# Fitting a minibinder to an Entamoeba kinase domain protein

A protein surface that mixes strands, helices and loops poses several chemical problems at once. Exposed backbone needs hydrogen-bond partners, nonpolar side chains need cover, and charged groups must keep their water or find a substitute. Here the surface belonged to a protein kinase domain containing protein from Entamoeba, and the sequence used may be just one domain of it.

Target sequence: MWSQDPVNEINGSLTTVTITLTFIIPFKKFDLLLCFVSQSEDTSIVVPLKGLTSFDLQAKPDDIEECNDGNEHFILEKKFTVSRLKLLKTLDQDVVECQIIGNGPNEKKLFEKQVKIHQSLRCAQISSFMYAIPESNSLIFERPRYWTLTNYLTTNEEINRTLMYKFCLDVSKAMDYLQESQIVHRDLSTDNVFVFSVIPTDYVNCKLGNICCCERVSEYGIDATVTKPIYSNQGENFRMPPEITSKDASYTSQCDVYSFGILVFHVLTQLVNTNPIGESGCVLPQFIRQIPSALVNIINNCCSINVNERPSFSEIVERLNIILQNATTEKINQRKKQKTVKFPFV

Starting minibinder, 88 residues: SKDLTLKIAFDPNDPEMVDREGQKALQTAFVITKLSAREAARENDEELKRQIRKSWKSNIRKLKKHFGSESFLESAKRKEEILNEIMS

Modelled complex:
């Protein structure tokens, strides 16, 4: 998103193409439903302005400088810029600038809202907010070493199963924190998760990133029609549960649980843009051998049509901890039994 | 054989969006094809391997029409090498 070109105006430039891919499937292993949502933008919400320029966590544009780490930086810059924050003469560290694009009052209101939400967050699994730059509507966060989870899943063909489970656990802990803080995310996907470590035994492997759609809610949620920011996906979004399209629908933390179930599917399959929900419910590819039934159950429970059958994030965290413990024990036992190299899916 | 229909929305004048959507579609094609490649290798079925390679190239040609950046082409080449290694 480096274009200063007025031609890239809001709501006016998207094209939809239909492409049919043909696969040779040796056995009846898959019924895949793939629905790519049109990327439309919706800017219809007017929010009262609140001043944030008096907050302690402000920086100026001159306090950071851009560092270009290569082609991946260029490809992934839609929502983030890699910058080096130079805080006075005594601090020089890599940071990520999340710039809200646009100079209108809606963008300013979104910026101010995001600063207020992020200032209040204290969770190891949520990316650390460092500073705001009001002049550019920028929030500055710690730099993820391995970029987005989407980037990691699409560029790494062989990912340790325990690391995959740990990614899911870390996200569930962040979401449990948000739920306990009465905050709904409304845009949970692998694009908004950042990878900091790929050593499964580290305390934190990934963190929930800048969240432009977050809202504070009562226990009864928020009106599902509250407009999302311009750069979030708006059209048919398979990550959204079906109940939010109803008249008078409320967006609750249980709606985020549905999106989490789809995220788990994307991590395990590395099919990051695939709708796992078919006419008969969630379709989990049979090719993912040795996936614990408990994890399949988490996906199915999270993606339940019945909101009341979806688990809380607190329950999801507990269930994922058990899955991770069992995977660790199984790996230790395999090492004791054999020295030959064996991969479950070769 | 199975068909999978992708509906992809993007701004063709936004190179970053074109590349992002192309990489996502390429990943989908790769993951599914890799599973078939591993089955063909396990069965040591040379005709199946040939059909899988042909199907991959056809799918890449279709995606390339819309998403054929240098980054996309490099990623597709690397993924094709992995598929060939699996089926070697």
């Amino acid at each position: 998103m480096w274009s200063q070109d007025p031609v890239n105006e809001i709501n006016g430039s998207l094209t939809t193409v239909t492409i049919t891919l043909t696969f040779i499937i040796p056995f009846k292993k898959f019924d895949l439903l793939l629905c790519f949502v049109s990327q439309s933008e919706d800017t219809s919400i007017v929010v009262p302005l609140k001043g944030l320029t008096s907050f302690d966590l402000q920086a100026k544009p001159d306090d950071i400088e851009e560092c270009n780490d290569g082609n991946e930086h260029f490809i992934l810059e839609k929502k983030f810029t890699v910058s080096r924050l130079k805080l006075l003469k005594t601090l020089d560290q890599d940071v990520v600038e999340c710039q809200i694009i646009g100079n209108g009052p809606n963008e300013k209101k979104l910026f101010e809202k995001q600063v207020k939400i992020h200032q209040s967050l204290r969770c190891a699994q949520i990316s650390s907010f460092m500073y705001a730059i009001p002049e550019s509507n920028s929030l500055i966060f710690e730099r993820p070493r391995y970029w987005t989870l989407t980037n990691y899943l699409t560029t790494n063909e062989e990912i340790n199963r325990t690391l995959m489970y740990k990614f899911c656990l870390d996200v569930s802990k962040a979401m449990d924190y948000l739920q306990e803080s009465q905050i709904v995310h409304r845009d949970l996907s692998t694009d908004n998760v950042f990878v900091f470590s790929v050593i499964p035994t580290d305390y934190v492997n990934c963190k929930l990133g800048n969240i432009c759609c977050c809202e504070r809610v009562s226990e009864y949620g928020i009106d599902a029609t509250v407009t999302k920011p311009i750069y979030s996906n708006q059209g048919e979004n398979f990550r959204m549960p079906p109940e939010i399209t109803s008249k008078d629908a409320s967006y609750t933390s249980q709606c985020d649980v549905y999106s989490f179930g789809i995220l788990v599917f994307h991590v395990l399959t590395q099919l990051v843009n695939t709708n796992p929900i078919g006419e008969s419910g969630c379709v989990l590819p049979q090719f993912i051998r040795q996936i614990p039934s408990a994890l399949v159950n988490i996906i199915n429970n999270c993606c339940s049509i019945n909101v009341n059958e979806r688990p809380s994030f607190s329950e999801i965290v507990e269930r994922l901890n058990i899955i991770l413990q069992n995977a660790t024990t199984e790996k230790i036992n395999q090492r004791k039994k054999q020295k030959t190299v064996k991969f479950p899916f070769v | 054989s199975k068909d999978l229909t992708l509906k992809i929305a993007f701004d063709p004048n936004d190179p970053e969006m074109v590349d992002r959507e192309g990489q996502k579609a390429l990943q989908t094609a790769f993951v599914i094809t890799k599973l078939s490649a591993r089955e063909a290798a396990r069965e040591n079925d040379e005709e199946l391997k040939r059909q899988i390679r042909k199907s991959w190239k056809s799918n890449i040609r279709k995606l390339k029409k819309h998403f054929g950046s240098e980054s996309f082409l490099e990623s597709a080449k690397r993924k094709e090498e992995i598929l060939n290694e699996i089926m070697s």

All structures and outcomes described here were computed, and none was tested by experiment.

## Trial 1: K79R

Lys79, in the binder's third helix, became arginine. The lysine had no assignable contacts, because the starting design could not be placed reliably on the target. The predicted effect was positive, and the edit was kept. Arg79 lay against target Glu157, formed a salt bridge with it and hydrogen-bonded to the backbone of target Thr154. Its branched guanidinium group probably served both partners more readily than lysine's single amine could.

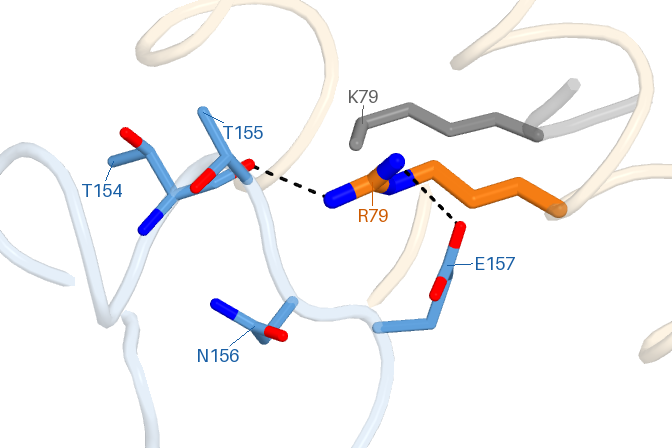
K79R beside target Thr154, Thr155, Asn156 and Glu157, with the old side chain gray, the new one orange and target residues blue. The close-ups each come from a single predicted structure, whose polar contacts are dashed; the text counts only contacts that most of the models share.

## Trial 2: K34L

Leucine replaced Lys34, a residue of the binder's first helix that formed a salt bridge with target Glu158. The calculation disfavored the edit, and it was dropped. Leu34 found no lasting partner, and the binder shifted, losing contacts with target Thr150, Thr154 and Thr155. The charge pair may have helped position the helix.

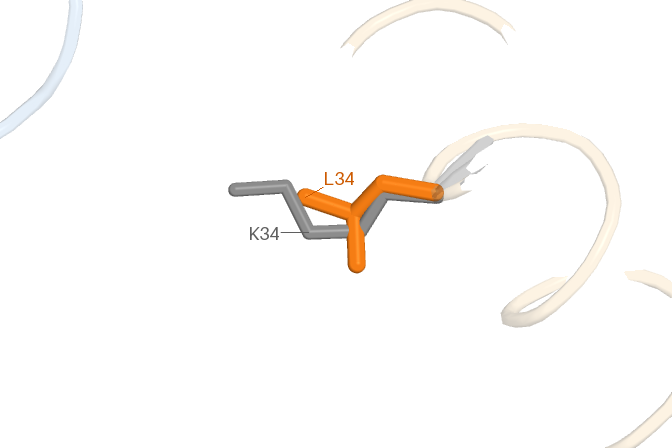
K34L, with no target residue near enough to be drawn.

## Trial 3: K2A

Lys2, in the binder's strand, was shortened to alanine. It had paired backbone to backbone with target Phe23 and rested against Ile25. The variant was predicted to bind more weakly and was set aside. The backbone bond survived, but the Ile25 contact disappeared, as did a salt bridge from binder Arg38 to target Glu158. The long side chain apparently added support beyond the strand pairing.

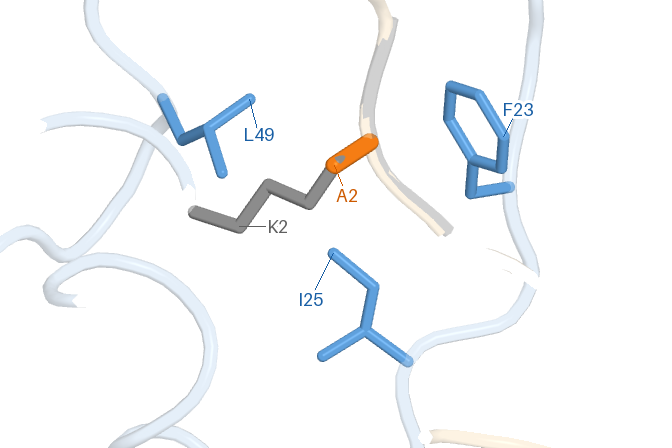
K2A with target Phe23, Ile25 and Leu49.

## Trial 4: R79T

Threonine took the place of binder Arg79, which engaged target Glu157 and the Thr154 backbone. The predicted effect was negative, so arginine stayed. The binder moved, bringing Thr79 against target Leu88 and its first helix against target Leu57 and Leu87. A short, neutral side chain presumably could not maintain the original anchor.

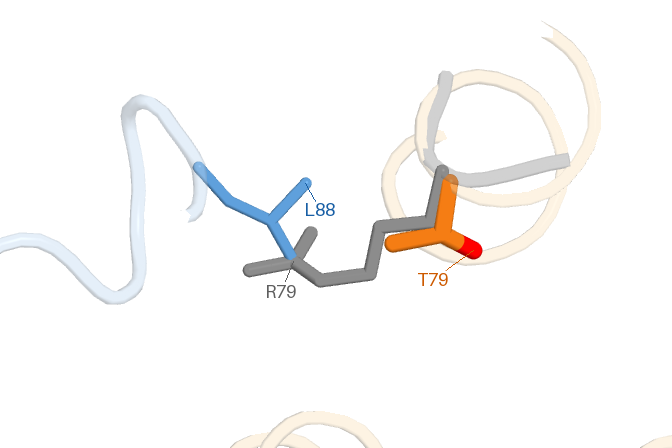
R79T with target Leu88.

## Trial 5: K24F

Lys24, in the binder's first helix, lay against target Thr150, Thr154 and Val272 and was changed to phenylalanine. The calculation strongly disfavored this edit, which was discarded. No dependable binding arrangement remained. A rigid ring may have fitted poorly where lysine could bend along the surface and leave its charge in water.

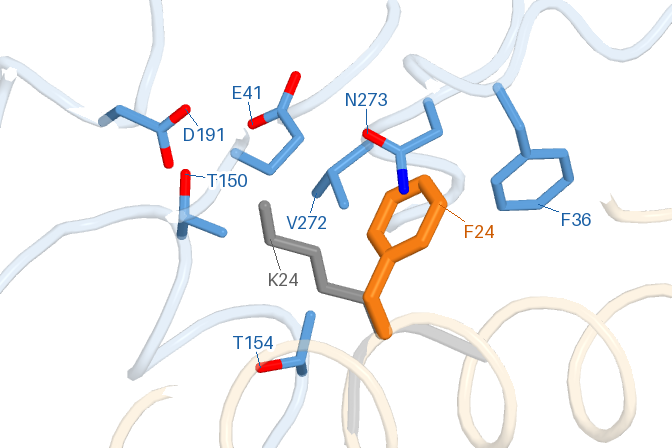
K24F with target Phe36, Glu41, Thr150, Thr154, Asp191, Val272 and Asn273.

## Trial 6: T33Y

Tyrosine replaced Thr33, a first-helix residue that only grazed target Phe23. The variant was predicted to bind far more weakly, and threonine was retained. The complex was too uncertain for contacts to explain the result, although the large ring may have crowded the interface or the binder's own core.

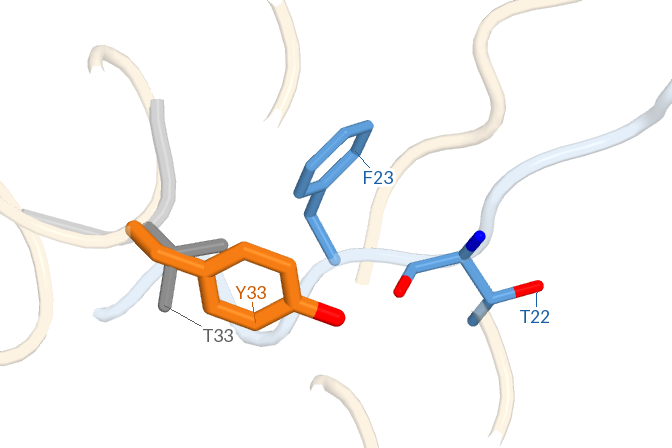
T33Y with target Thr22 and Phe23.

## Trial 7: Q23N

Gln23, which touched target Thr155 from the binder's first helix, was shortened to asparagine. The edit was favored by the calculation and joined K79R in the best design so far. Asn23 met both Thr154 and Thr155, suggesting that the shorter amide suited this polar patch. The contacts explained the gain only partly: binder Arg38 lost its salt bridge, and binder Arg42 approached the like charge of target Arg289.

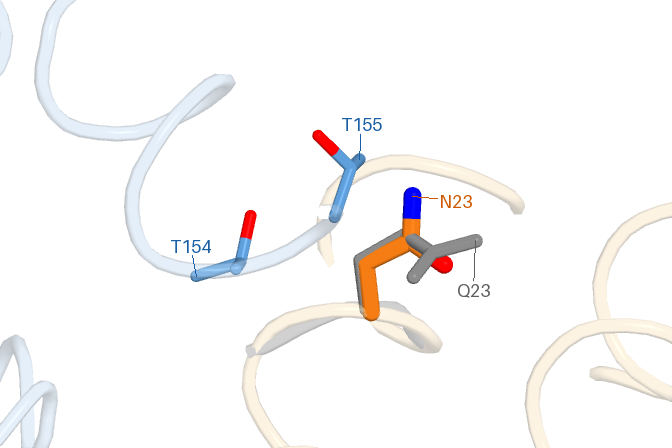
Q23N with target Thr154 and Thr155.

## Trial 8: F10M/K24L/S36H

Three binder residues changed together. In the strand, Phe10, which paired with the backbone of target Thr15 and touched Val17, became methionine. In the first helix, Lys24, lying against target Thr154, became leucine, while Ser36, which bonded to the backbone of target Ile24 and touched Pro26, became histidine.

The predicted effect was strongly negative, and none was kept. The binder could no longer be placed with confidence. Histidine may have been too large for serine's niche, and losing Lys24 echoed trial 5, but no single edit could be blamed.

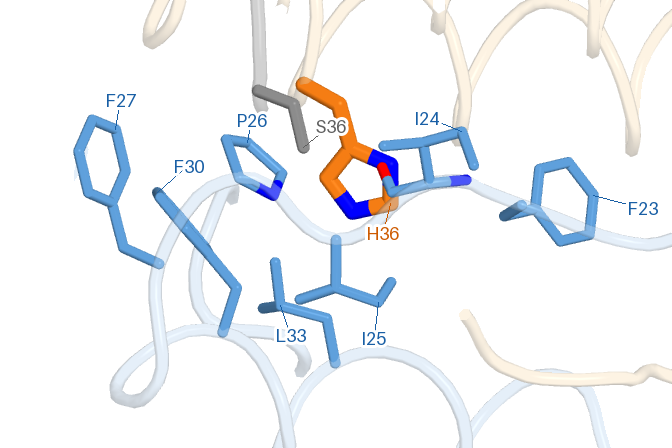
S36H with target Phe23, Ile24, Ile25, Pro26, Phe27, Phe30 and Leu33.

## Trial 9: A9N/N23A/R78L

Binder Ala9, in the strand, became asparagine, Asn23 became alanine, and Arg78, in the third helix, became leucine. On the target, the first had brushed Thr15 and Thr16, the second had touched Thr154 and Thr155, and the third had formed a salt bridge with Glu157.

The calculation disfavored the set, and it was dropped. In a shifted complex, Asn9 reached target Leu14, while Ala23 and Leu78 had no steady partners. Removing polar contacts around target Thr154 and Glu157 was a plausible cause, though the edits were not separated.

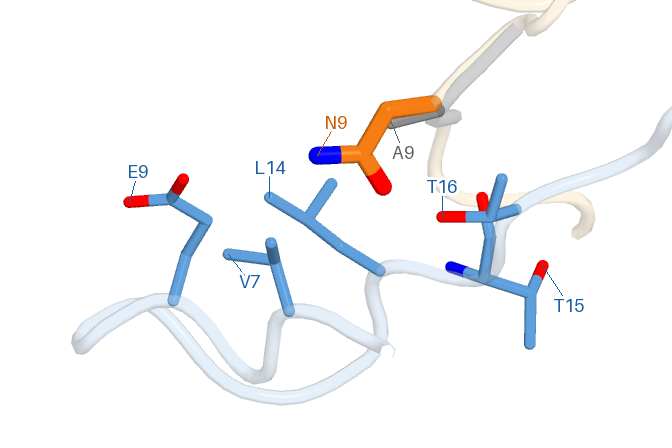
A9N with target Val7, Glu9, Leu14, Thr15 and Thr16.

## Trial 10: L4F/L6F/I8V

Along the binder's strand, Leu4 and Leu6 became phenylalanine and Ile8 became valine. Their backbones paired with target Leu21, Ile19 and Val17, respectively. Leu4 also touched target Phe23 and Leu34, and Leu6 touched target Leu21.

The variant was predicted to bind more tightly, and all three edits were carried forward. The earlier contacts persisted, while Phe4 added target Phe30 and Leu32, Phe6 added packing against target Ile19, Leu34 and Phe36, and Val8 also reached Phe36. Fuller coverage of this hydrophobic face probably explained the gain, which belonged to the set as a whole.

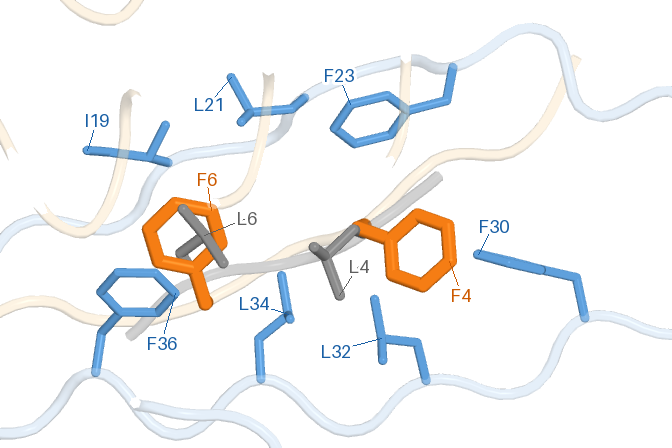
L4F/L6F with target Ile19, Leu21, Phe23, Phe30, Leu32, Leu34 and Phe36.

## Trial 11: K2A

Alanine again replaced binder Lys2. Besides pairing with target Phe23, the lysine now bonded to the backbone of target Phe30 and formed a salt bridge with Asp31. The predicted effect was negative, and lysine stayed. Ala2 retained only the Phe23 backbone bond. In both backgrounds, the lysine side chain seemed to help secure this end of the strand, though through different partners.

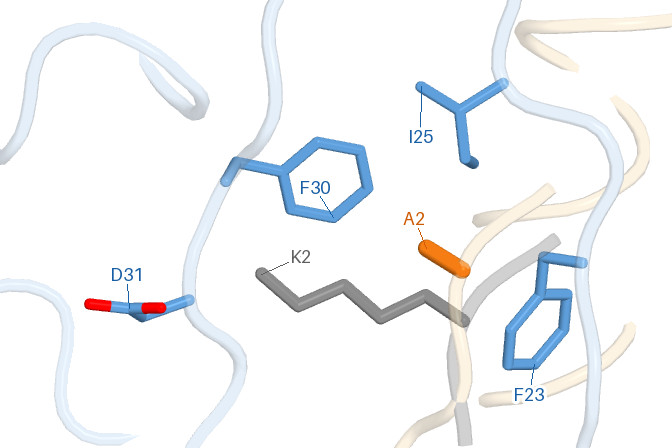
K2A with target Phe23, Ile25, Phe30 and Asp31.

## Trial 12: I82L

Ile82, resting against target Glu157 from the binder's third helix, was exchanged for leucine. The predicted effect was about neutral, and the best design so far stood. Leu82 touched both Glu157 and Glu158, but extra nonpolar contact with an acidic residue probably offered little.

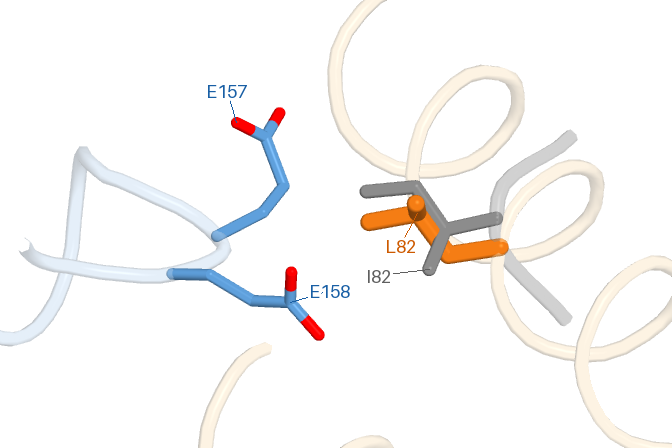
I82L with target Glu157 and Glu158.

## Trial 13: R79N

Binder Arg79, still linking target Glu157 and the Thr154 backbone, became asparagine. The variant was predicted to bind much more weakly and was discarded. No well-defined complex emerged. Together with the lysine and threonine results, this suggested that the position needed arginine's combination of reach, charge and hydrogen-bond donors.

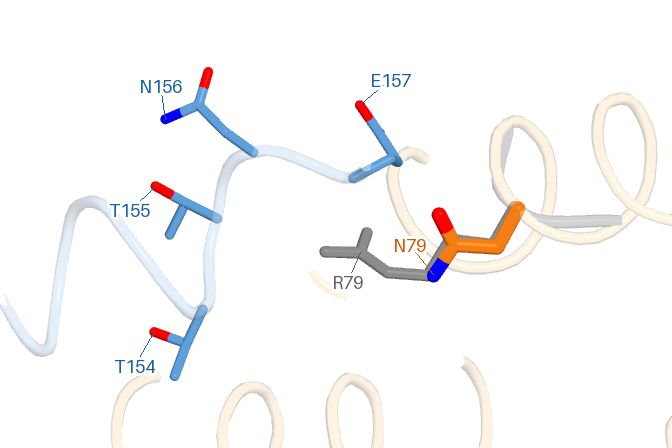
R79N with target Thr154, Thr155, Asn156 and Glu157.

## Trial 14: V31Q

Glutamine replaced Val31, which touched target Leu271 from the binder's first helix. The calculation favored the edit, and it was adopted. Gln31 kept that contact, added target Gln270 and hydrogen-bonded to the backbone of target Glu157. Binder Gln27 switched from that backbone to those of target Leu153 and Asn156. Glutamine probably preserved packing with its methylene groups while its amide extended the polar network.

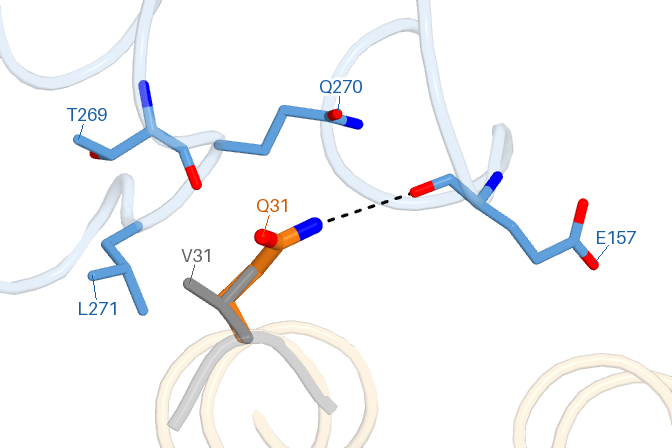
V31Q with target Glu157, Thr269, Gln270 and Leu271.

## Trial 15: R20D

Arg20, in the binder's first helix, lay against target Phe74 and was changed to aspartate. The predicted effect was negative, so arginine remained. Asp20 made no persistent contact, and binder Lys24 and Thr28 lost some of their packing. A short carboxylate was probably a poor substitute for a long cationic side chain beside an aromatic ring.

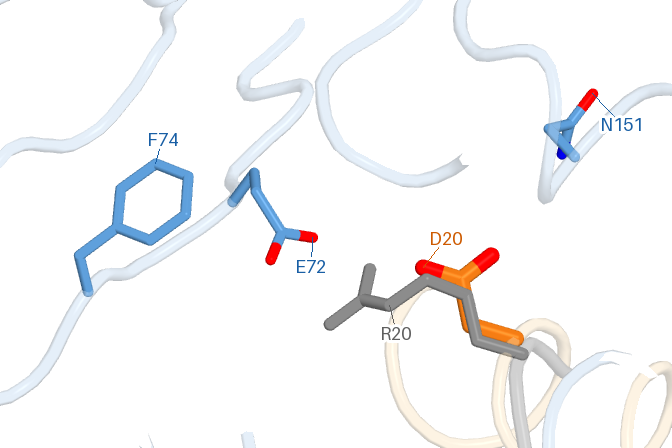
R20D with target Glu72, Phe74 and Asn151.

## The resulting design and its lessons

The best design overall came from trial 14 and carried L4F/L6F/I8V/Q23N/V31Q/K79R. It was predicted to bind far more tightly than the start, with a confidently modelled interface.

Final sequence: SKDFTFKVAFDPNDPEMVDREGNKALQTAFQITKLSAREAARENDEELKRQIRKSWKSNIRKLKKHFGSESFLESAKRREEILNEIMS

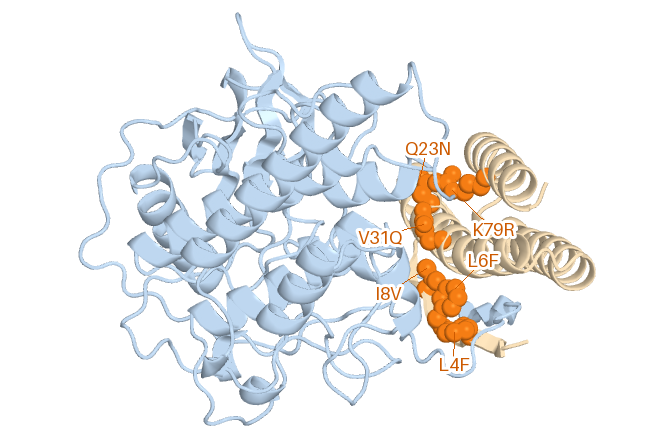
The whole final complex, with the target pale blue, the binder pale orange and the side chains that differ from the start as orange spheres.

The predictions favored a binder strand that paired with the target backbone from Thr15 to Phe23 and covered the adjoining hydrophobic face. Binder Phe4, Phe6 and Val8 did this as a group, with a long, charged Lys2 at one end. Around target Thr154 to Glu158, the preference was for polar binder side chains of suitable reach: arginine at 79, lysine at 34, a short amide at 23 and a longer one at 31. Binder Arg20 and Lys24 supplied long, flexible chains for packing against target Phe74 and the threonine patch.

The calculations argued against shortening these basic residues, making Lys24 or Lys34 nonpolar, or placing a bulky ring at binder position 33. Overall, they favored aromatic bulk on the target's hydrophobic face, and positive charges and amides at its acidic loop.